# Nanobody design against a DsrE family protein from Saccharophagus degradans

Target: MKWAVSLLLFISIGAWADSFKVVYHVNEPEKVKLLISSVEELLNVTPDSIIEVVVHGPGIIRLSKSDSGSSDVKALINRGVKVGACSISMLKRGLNPRLMVNGVVQLEQGGVFRVLELQKLGYYYIKI

Starting nanobody (numbered sequentially, like the target): EVQLVESGGGLVQPGGSLRLSCAASGRDSNIYQMGWYRQAPGKGRELVAGILARTGRTGYADSVKGRFTISRDNAKNTLYLQMNSLRPEDTAVYYCAFFTNVTYDNPDEVKDYWGQGTLVTVSS

Modelled complex:
């Protein structure tokens, strides 16, 4: 009678459970600071999570190099967080790409459509 | 490597029209936004009109909305600004500008390309 080598199957499953794919969506400038702290908290708990931030509407002013919160935005990007700005929101506000914190990506398809793309890819959605 | 050359500026009476052209040469596959900027004496450079490369969506400064129209001809690699109902406050040097996007895989700094400018004077 052959006995099974089933014991090895119990060890490897749990190591993969602590990673999320998350899209954070914000459009109000006053909520961007809360968004940043929320992303930082998630990464502190689950450092392998894949995170994209989509900024839409007036909130994009907080992604500018001249904004008082710009160093916090850059810190997120340096941690591997993807930060995108809705292109029409930028154009409407006279914010050319040069004025954005380095590494902010302009979402020519728009912020809402980017959120939908990410949800089709299995991202959890968090509106701040 | 994109070079931009503006033309079509000049002296025009209030209520008149001008069409600015921006001839682009060279290539950059990552051009994301094209636009017209202007700078009046003693003032900063401001966006007049912009167009997004992929979607063709446009945006205008409030001061020119309904009077100016941005357009492009991809076959001629040329950006246009049709300026109608010109006013003395439209007097400025007009610049064509192209900007690249960054990607999430290559988050390097945005490149910008600027022309030399073309003077528009609106005077009675």
């Amino acid at each position: 009678m052959k006995w099974a080598v089933s014991l090895l199957l119990f060890i490897s499953i749990g190591a993969w459970a602590d990673s999320f794919k998350v899209v954070y969506h914000v459009n109000e400038p006053e909520k961007v600071k809360l968004l940043i702290s929320s992303v930082e908290e998630l990464l502190n708990v689950t450092p392998d999570s894949i995170i994209e931030v989509v900024v839409h509407g007036p909130g994009i002013i907080r992604l500018s190099k001249s904004d008082s919160g710009s160093s916090d935005v850059k810190a997120l990007i340096n941690r591997g967080v993807k930060v995108g700005a809705c292109s029409i929101s930028m154009l409407k506000r006279g914010l050319n790409p040069r004025l954005m914190v380095n590494g902010v990506v302009q979402l020519e398809q728009g912020g809402v459509f980017r959120v939908l793309e990410l949800q089709k890819l299995g991202y959890y959605y968090i509106k701040i | 490597e994109v070079q931009l050359v503006e033309s079509g500026g000049g002296l025009v009476q209030p209520g008149g029209s001008l069409r600015l052209s921006c001839a682009a040469s060279g290539r950059d596959s990552n051009i994301y936004q094209m636009g017209w900027y202007r700078q009046a004496p003693g003032k900063g450079r401001e966006l007049v009109a912009g167009i997004l490369a992929r979607t063709g969506r446009t945006g205008y400064a409030d001061s020119v909305k309904g009077r100016f129209t941005i357009s492009r001809d991809n076959a001629k690699n040329t950006l246009y600004l049709q300026m109608n109902s010109l006013r003395p406050e439209d007097t400025a040097v007009y610049y064509c500008a192209f900007f690249t996007n960054v990607t999430y895989d290559n988050p390097d700094e945005v490149k910008d390309y600027w022309g030399q400018g073309t003077l528009v004077t609106v005077s009675s």

All structures and changes in binding described here were predicted by computation, not measured.

## Trial 1: G50Y

With G50Y in CDR2, predicted binding fell. Glycine had only grazed target L91, whereas tyrosine lay against it. However, binder L52 lost its contacts with target S87 and L91, and framework L47 lost target G94. The ring probably crowded neighbors that had already fitted this surface. The starting design remained the running best.

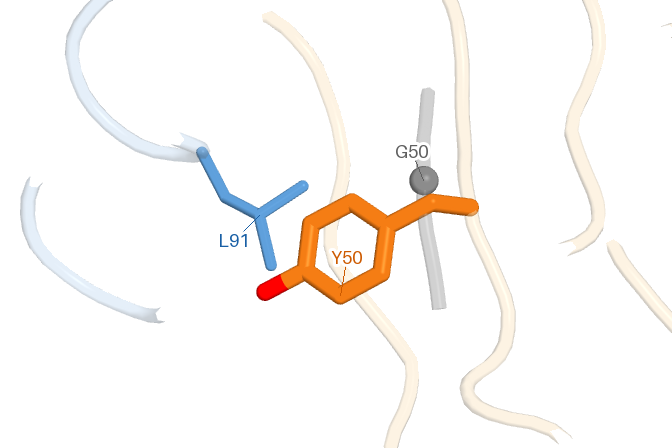
G50Y beside target L91, with the old side chain in gray, the new one in orange and target residues in blue. Throughout, dashed lines are the polar contacts of just the one model drawn; a bond that most other predictions lack is treated as absent in the text.

## Trial 2: S29P

After S29P in CDR1, the complex was predicted to form more readily. Neither serine nor proline made a lasting contact with the target, so the contacts did not explain the gain. Proline restricts the backbone and may have steadied the loop. S29P was carried forward in the running best.

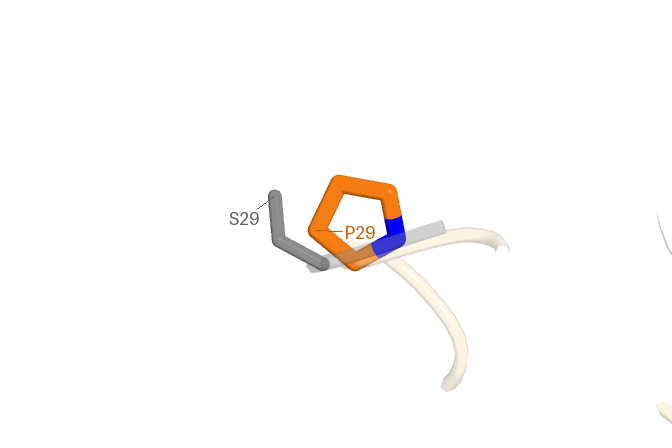
S29P, with no target residue near enough to be drawn.

## Trial 3: Y104L/P107L

The CDR3 pair Y104L/P107L brought a large predicted impairment. Binder Y104 had hydrogen-bonded to target E52 and the backbone of G84 while resting against E52, K82, V83 and V105. Leucine, shorter and without a hydroxyl, kept only K82. The leucine at binder position 107 formed a backbone hydrogen bond with target G103, but binder E109 lost its salt bridge to target R98. Losing the tyrosine was the likeliest cause, although it was not tested alone. Both mutations were discarded.

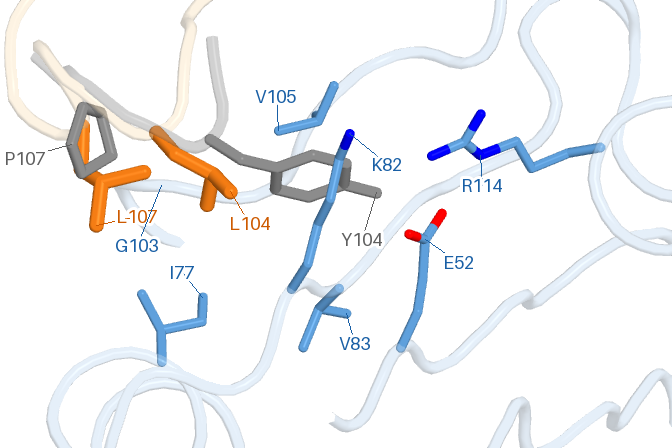
Y104L/P107L with target residues including E52, K82, V83, G103 and V105.

## Trial 4: N101F/E109D

With N101F/E109D in CDR3, predicted binding stayed about level. Binder N101 had hydrogen-bonded to the backbone of target Q106; phenylalanine instead spread across target S87, P97, Q106 and E108. Shortening binder E109 to aspartate removed its salt bridge to target R98. Added burial may have offset the lost polar bonds, or neither change may have mattered much. The running best was unchanged.

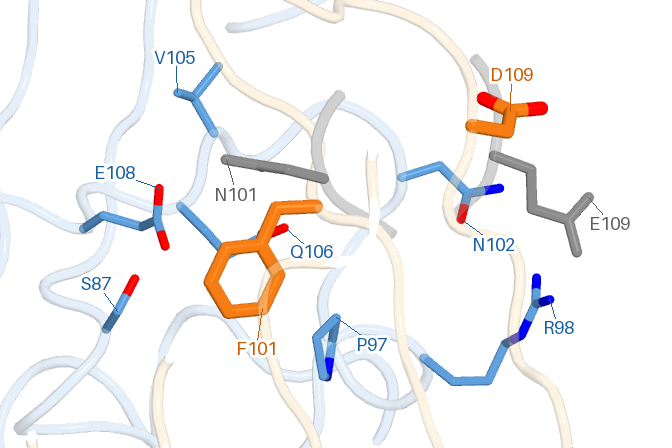
N101F/E109D with target residues including S87, P97, R98, Q106 and E108.

## Trial 5: V102A

When CDR3 underwent V102A, the complex was expected to form about as readily. Alanine still touched target V105, as valine had. Binder Y32 switched its hydrogen bond from target Q106 to S87, and framework Y37 gained one to target N96. The branches of valine thus appeared dispensable, but removing them offered no advantage, and V102 was retained.

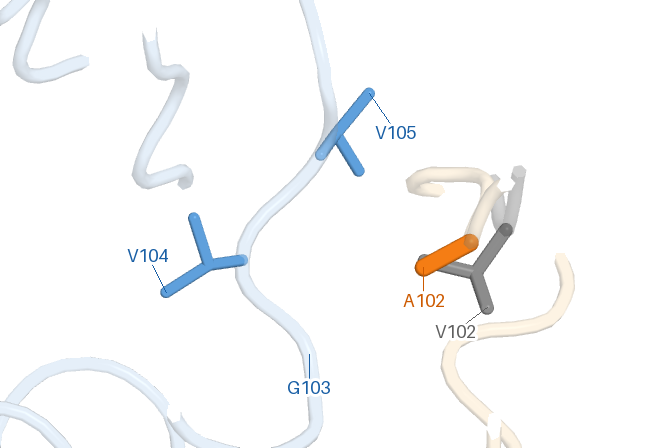
V102A beside target G103, V104 and V105.

## Trial 6: L52D/Y104E

For L52D/Y104E, in CDR2 and CDR3, the prediction was a large impairment. Binder L52 had lain against target S87 and L91, and Y104 had bonded to target E52 and G84. The mutant could not be placed reliably on the target, so its contacts were unknown. Plausibly, aspartate suited the nonpolar L91 poorly and glutamate was repelled by target E52. The pair was dropped.

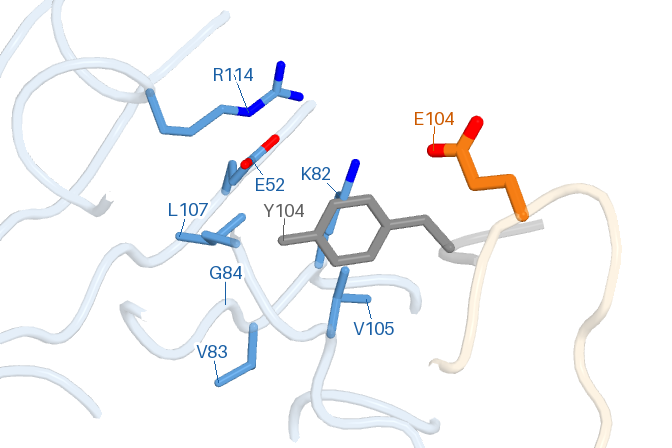
Y104E with target residues including E52, K82, V83, G84 and V105.

## Trial 7: R54D/Y104F

With R54D/Y104F in place, modelled binding declined. In CDR2, R54 had formed a salt bridge with target E108; aspartate put a negative charge beside that glutamate instead. In CDR3, phenylalanine preserved the ring contacts with target E52, K82, V83 and V105 but could not hydrogen-bond to E52 or G84. Either change could have accounted for the decline, and neither was kept.

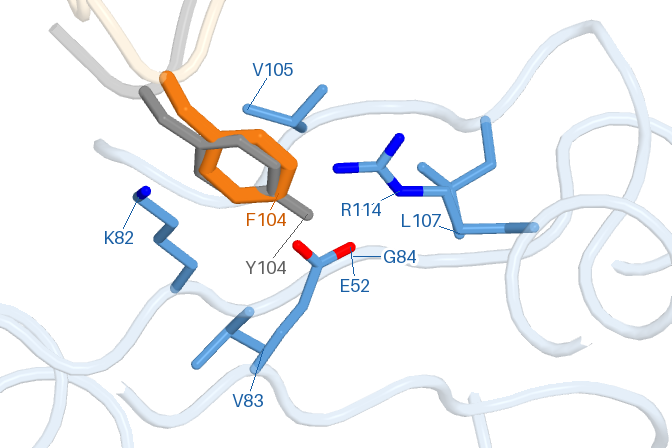
Y104F with target residues including E52, K82, V83, G84 and V105.

## Trial 8: L52V

After L52V in CDR2, the complex was predicted to form less readily. Leucine had fitted against target S87 and L91, which valine only skimmed. Because this mutation stood alone and preserved nonpolar character, it suggested that the position needed the reach of leucine to meet the target helix. The running best kept L52.

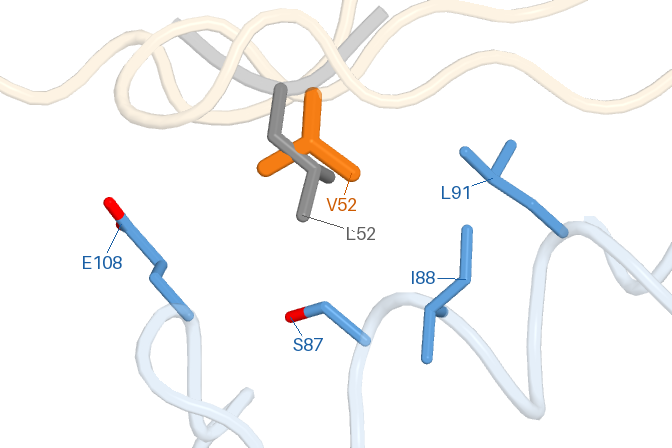
L52V facing target S87, I88, L91 and E108.

## Trial 9: I31R/D105E

I31R/D105E, in CDR1 and CDR3, gave a predicted improvement. Neither position held a steady contact with the target before or after. Elsewhere, the backbones of binder A53 and R54 gained hydrogen bonds to target E108, and binder L52 also reached it, while binder Y32 drew away from target P97 and Q106. The effect seemed indirect and could not be assigned to either mutation. Both joined S29P in the running best.

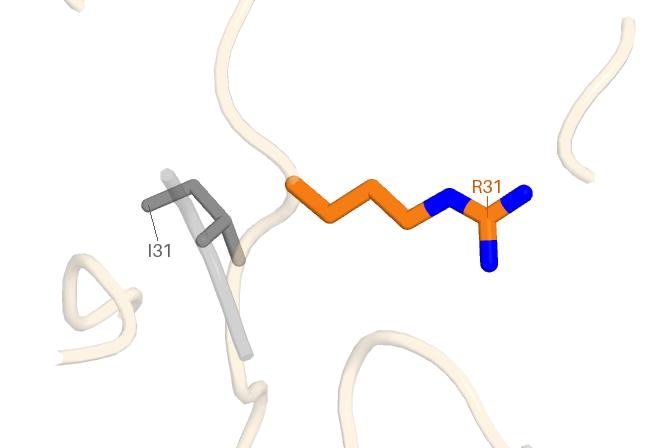
I31R, with no target residue close enough to appear.

## Trial 10: Q33V/N101P

With Q33V/N101P, computed binding held roughly steady. In CDR1, valine touched target P97 as glutamine had. In CDR3, proline gave up the hydrogen bond that N101 now made to target E108 and only brushed Q106. Meanwhile, binder Y37 gained a hydrogen bond to target N96, and the backbone of binder V102 gained one to target Q106. These exchanges may have balanced out, and the pair was not adopted.

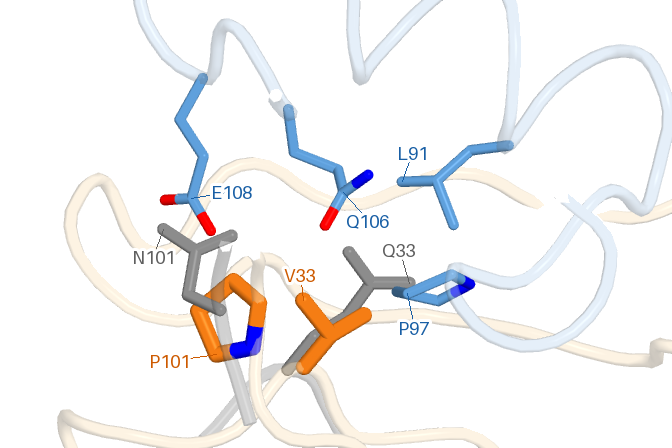
Q33V/N101P near target L91, P97, Q106 and E108.

## Trial 11: Q33F/T58Y

Once the binder carried Q33F/T58Y, the complex was expected to form far less readily. Phenylalanine in CDR1 met target L91 in place of P97, while tyrosine in CDR2 made only glancing contact with L91, much as threonine had. Binder A53 and R54 lost their backbone hydrogen bonds to target E108, although R54 regained its salt bridge. The added bulk may have displaced CDR2. The running best stood.

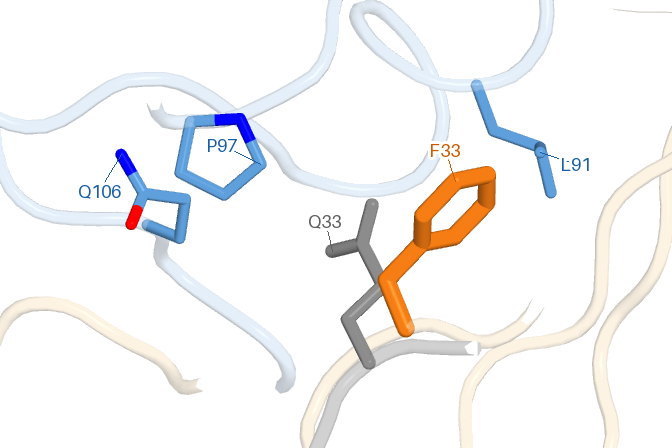
Q33F near target L91, P97 and Q106.

## Trial 12: Q33M/V102Y

Q33M/V102Y amounted to a predicted impairment. Methionine in CDR1 left target P97 for L91 and N96. In CDR3, V102 had touched target V105 and paired its backbone with Q106; tyrosine did neither and lay against target G103. Binder N101 also lost its hydrogen bond to target E108. The ring may have been too large to let the loop lie along the target strand, though methionine could have contributed. Neither was retained.

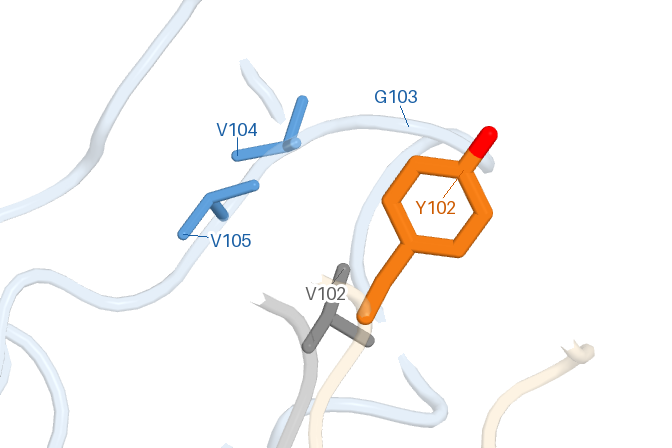
V102Y beside target G103, V104 and V105.

## Trial 13: A53V/N101P

With A53V/N101P, predicted binding rose. Valine in CDR2 lost the backbone hydrogen bond from A53 to target E108, and proline in CDR3 lost the one from N101 to the same residue. Binder Y32, however, gained a hydrogen bond to target S87 and settled against S87 and P97. The benefit may have come from this reseating of Y32 or from a stiffer CDR3. Since N101P had brought no gain alongside Q33V, it could not be credited alone. Both mutations entered the running best.

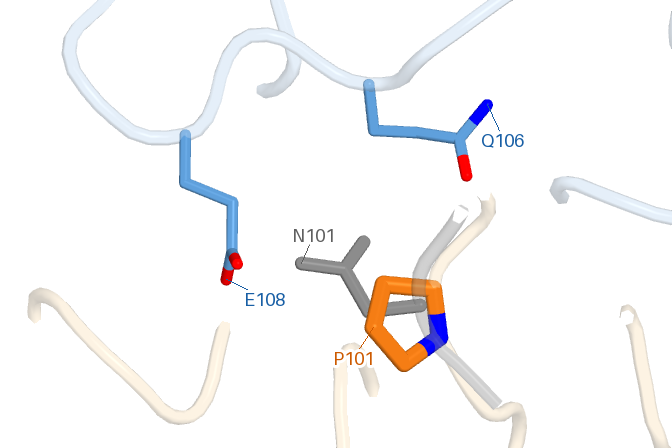
N101P near target Q106 and E108.

## Trial 14: Y32V/L52F

After Y32V/L52F, the complex was predicted to form much less readily. In CDR1, Y32 had hydrogen-bonded to target S87 and spanned S87, P97, Q106 and E108; valine scarcely reached even E108. In CDR2, phenylalanine kept target S87 and L91 but exchanged I88 for E108. The space vacated by tyrosine was the more evident defect, although the effects were not separated. The pair was rejected.

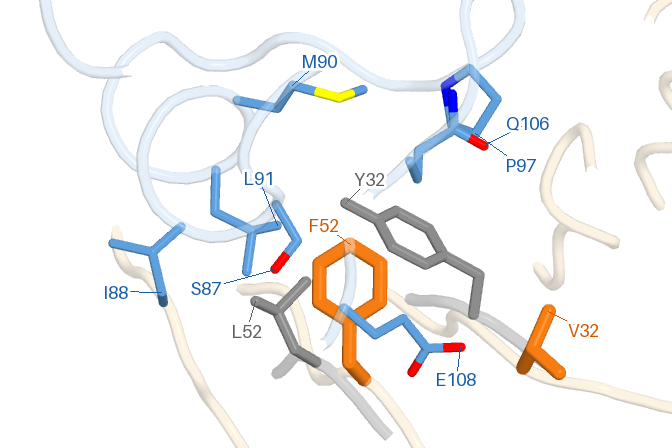
Y32V/L52F with target residues including S87, I88, L91, P97, Q106 and E108.

## Trial 15: R54Q/V102L

For R54Q/V102L, the modelled result was a large impairment. Glutamine in CDR2 stayed against target E108 and added a backbone hydrogen bond, but lacked the complementary charge of arginine. Leucine in CDR3 kept target V105 and the backbone pairing with Q106, yet shifted from target G103 and V104 toward P97 and M100. Binder Y32 lost its hold on target S87 and P97, possibly through crowding by leucine. The running best did not change.

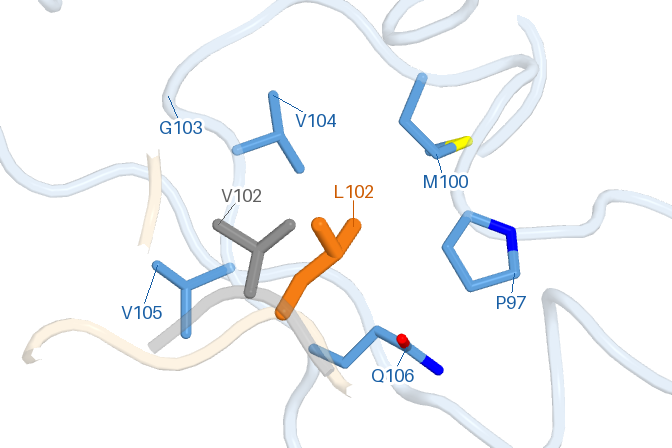
V102L with target P97, M100, G103, V104, V105 and Q106.

## Trial 16: D112K

With D112K in CDR3, predicted binding fell sharply. Aspartate had formed a salt bridge with target R98, whereas lysine set a positive charge beside it. Binder Y37 also lost its hydrogen bond to target N96, and binder Y104 left target V83. As a single mutation, this pointed strongly to charge complementarity at R98, though the lost attraction and added repulsion could not be distinguished. D112 was kept.

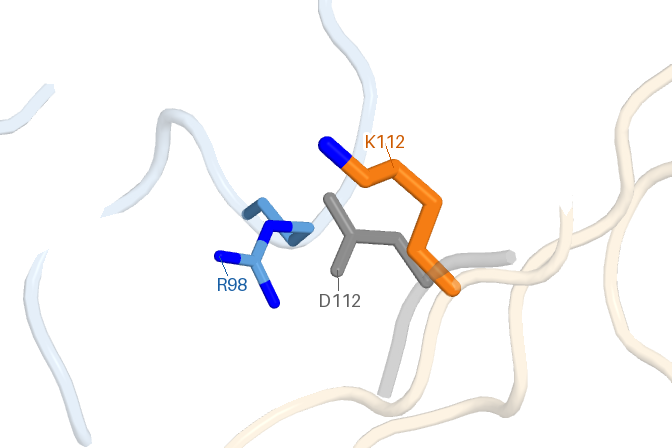
D112K beside target R98.

## Trial 17: Y32F/G50F

When the binder underwent Y32F/G50F, the complex was expected to form far less readily. Phenylalanine at CDR1 position 32 kept neither the hydrogen bond to target S87 nor any other steady contact. The new CDR2 ring covered target I88 and L91, but binder L52 lost L91 and binder L47 lost target G94, as with G50Y. Crowding at position 50 and the missing hydroxyl may both have contributed. Neither mutation was carried forward.

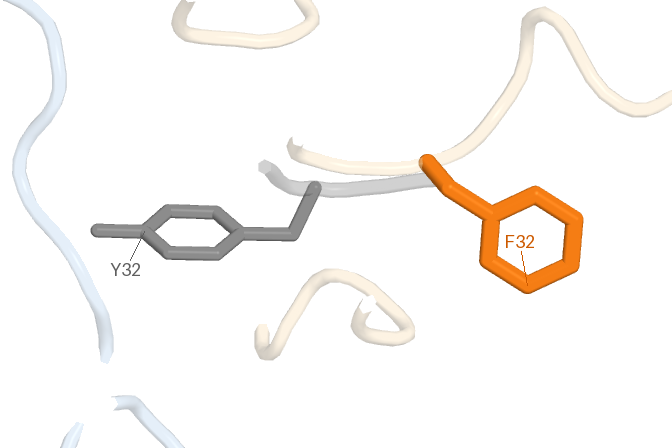
Y32F, with the old binder laid onto the new pose and no target residue near enough to be drawn.

## Trial 18: Y32R/T55P

Y32R/T55P produced a predicted impairment. Arginine in CDR1 formed a salt bridge with target E108 but surrendered the contacts of tyrosine with S87, P97 and Q106. In CDR2, threonine had grazed target E108, and proline touched I88 instead. The salt bridge was apparently a poor substitute for a broadly seated ring, although proline may also have strained its loop. The pair was set aside.

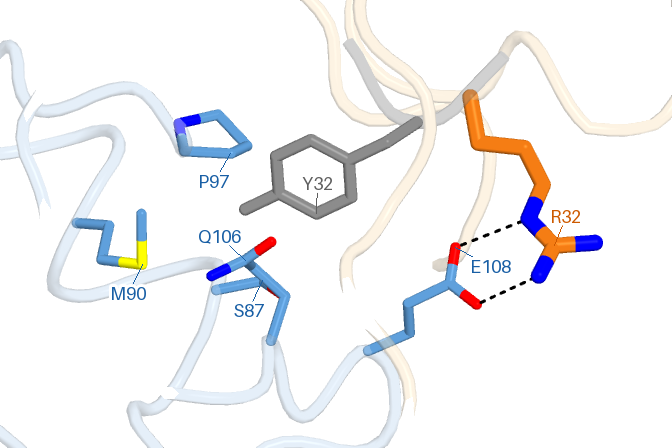
Y32R with target S87, M90, P97, Q106 and E108.

## The resulting design and what the target favored

The best design overall came from trial 13 and carried S29P/I31R/A53V/N101P/D105E. It was predicted to bind far better than the starting nanobody, with a confidently modelled interface.

Final nanobody: EVQLVESGGGLVQPGGSLRLSCAASGRDPNRYQMGWYRQAPGKGRELVAGILVRTGRTGYADSVKGRFTISRDNAKNTLYLQMNSLRPEDTAVYYCAFFTPVTYENPDEVKDYWGQGTLVTVSS

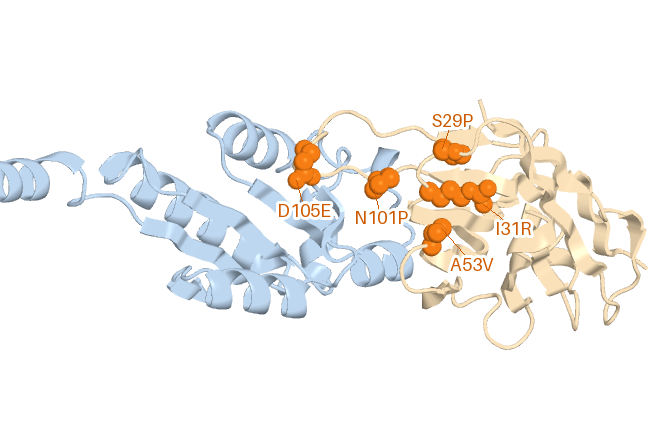
The whole final complex, with the target in pale blue, the binder in pale orange and side chains differing from the start as orange spheres.

The predictions favored tyrosine at binder positions 32 and 104, each combining a broad ring with a hydrogen-bonding hydroxyl. Y32 bonded to target S87 and covered P97, Q106 and E108, while Y104 bonded to target E52 and G84 and lay against K82, V83 and V105. Every design replacing either did worse, although each also carried another mutation.

Against the target helix bearing S87, I88 and L91, the predictions favored leucine at binder position 52, with glycine leaving room at 50. They favored a negative charge at binder position 112, opposite target R98, and more tentatively arginine at 54, near target E108. Position 102 appeared to need a small side chain, valine or alanine, beside target V105. Binder Y37, F99 and V110 met the target's N96–R98 stretch but were never varied.

The changes to avoid were positive charge facing target R98, acidic residues facing target E52 or E108, shortening of binder L52, and extra bulk at binder positions 33, 50 and 102, though much of this evidence came from paired mutations. The predicted gains all came from positions with little or no direct contact in the final complex, which favored preserving the central contacts and adjusting the loops around them.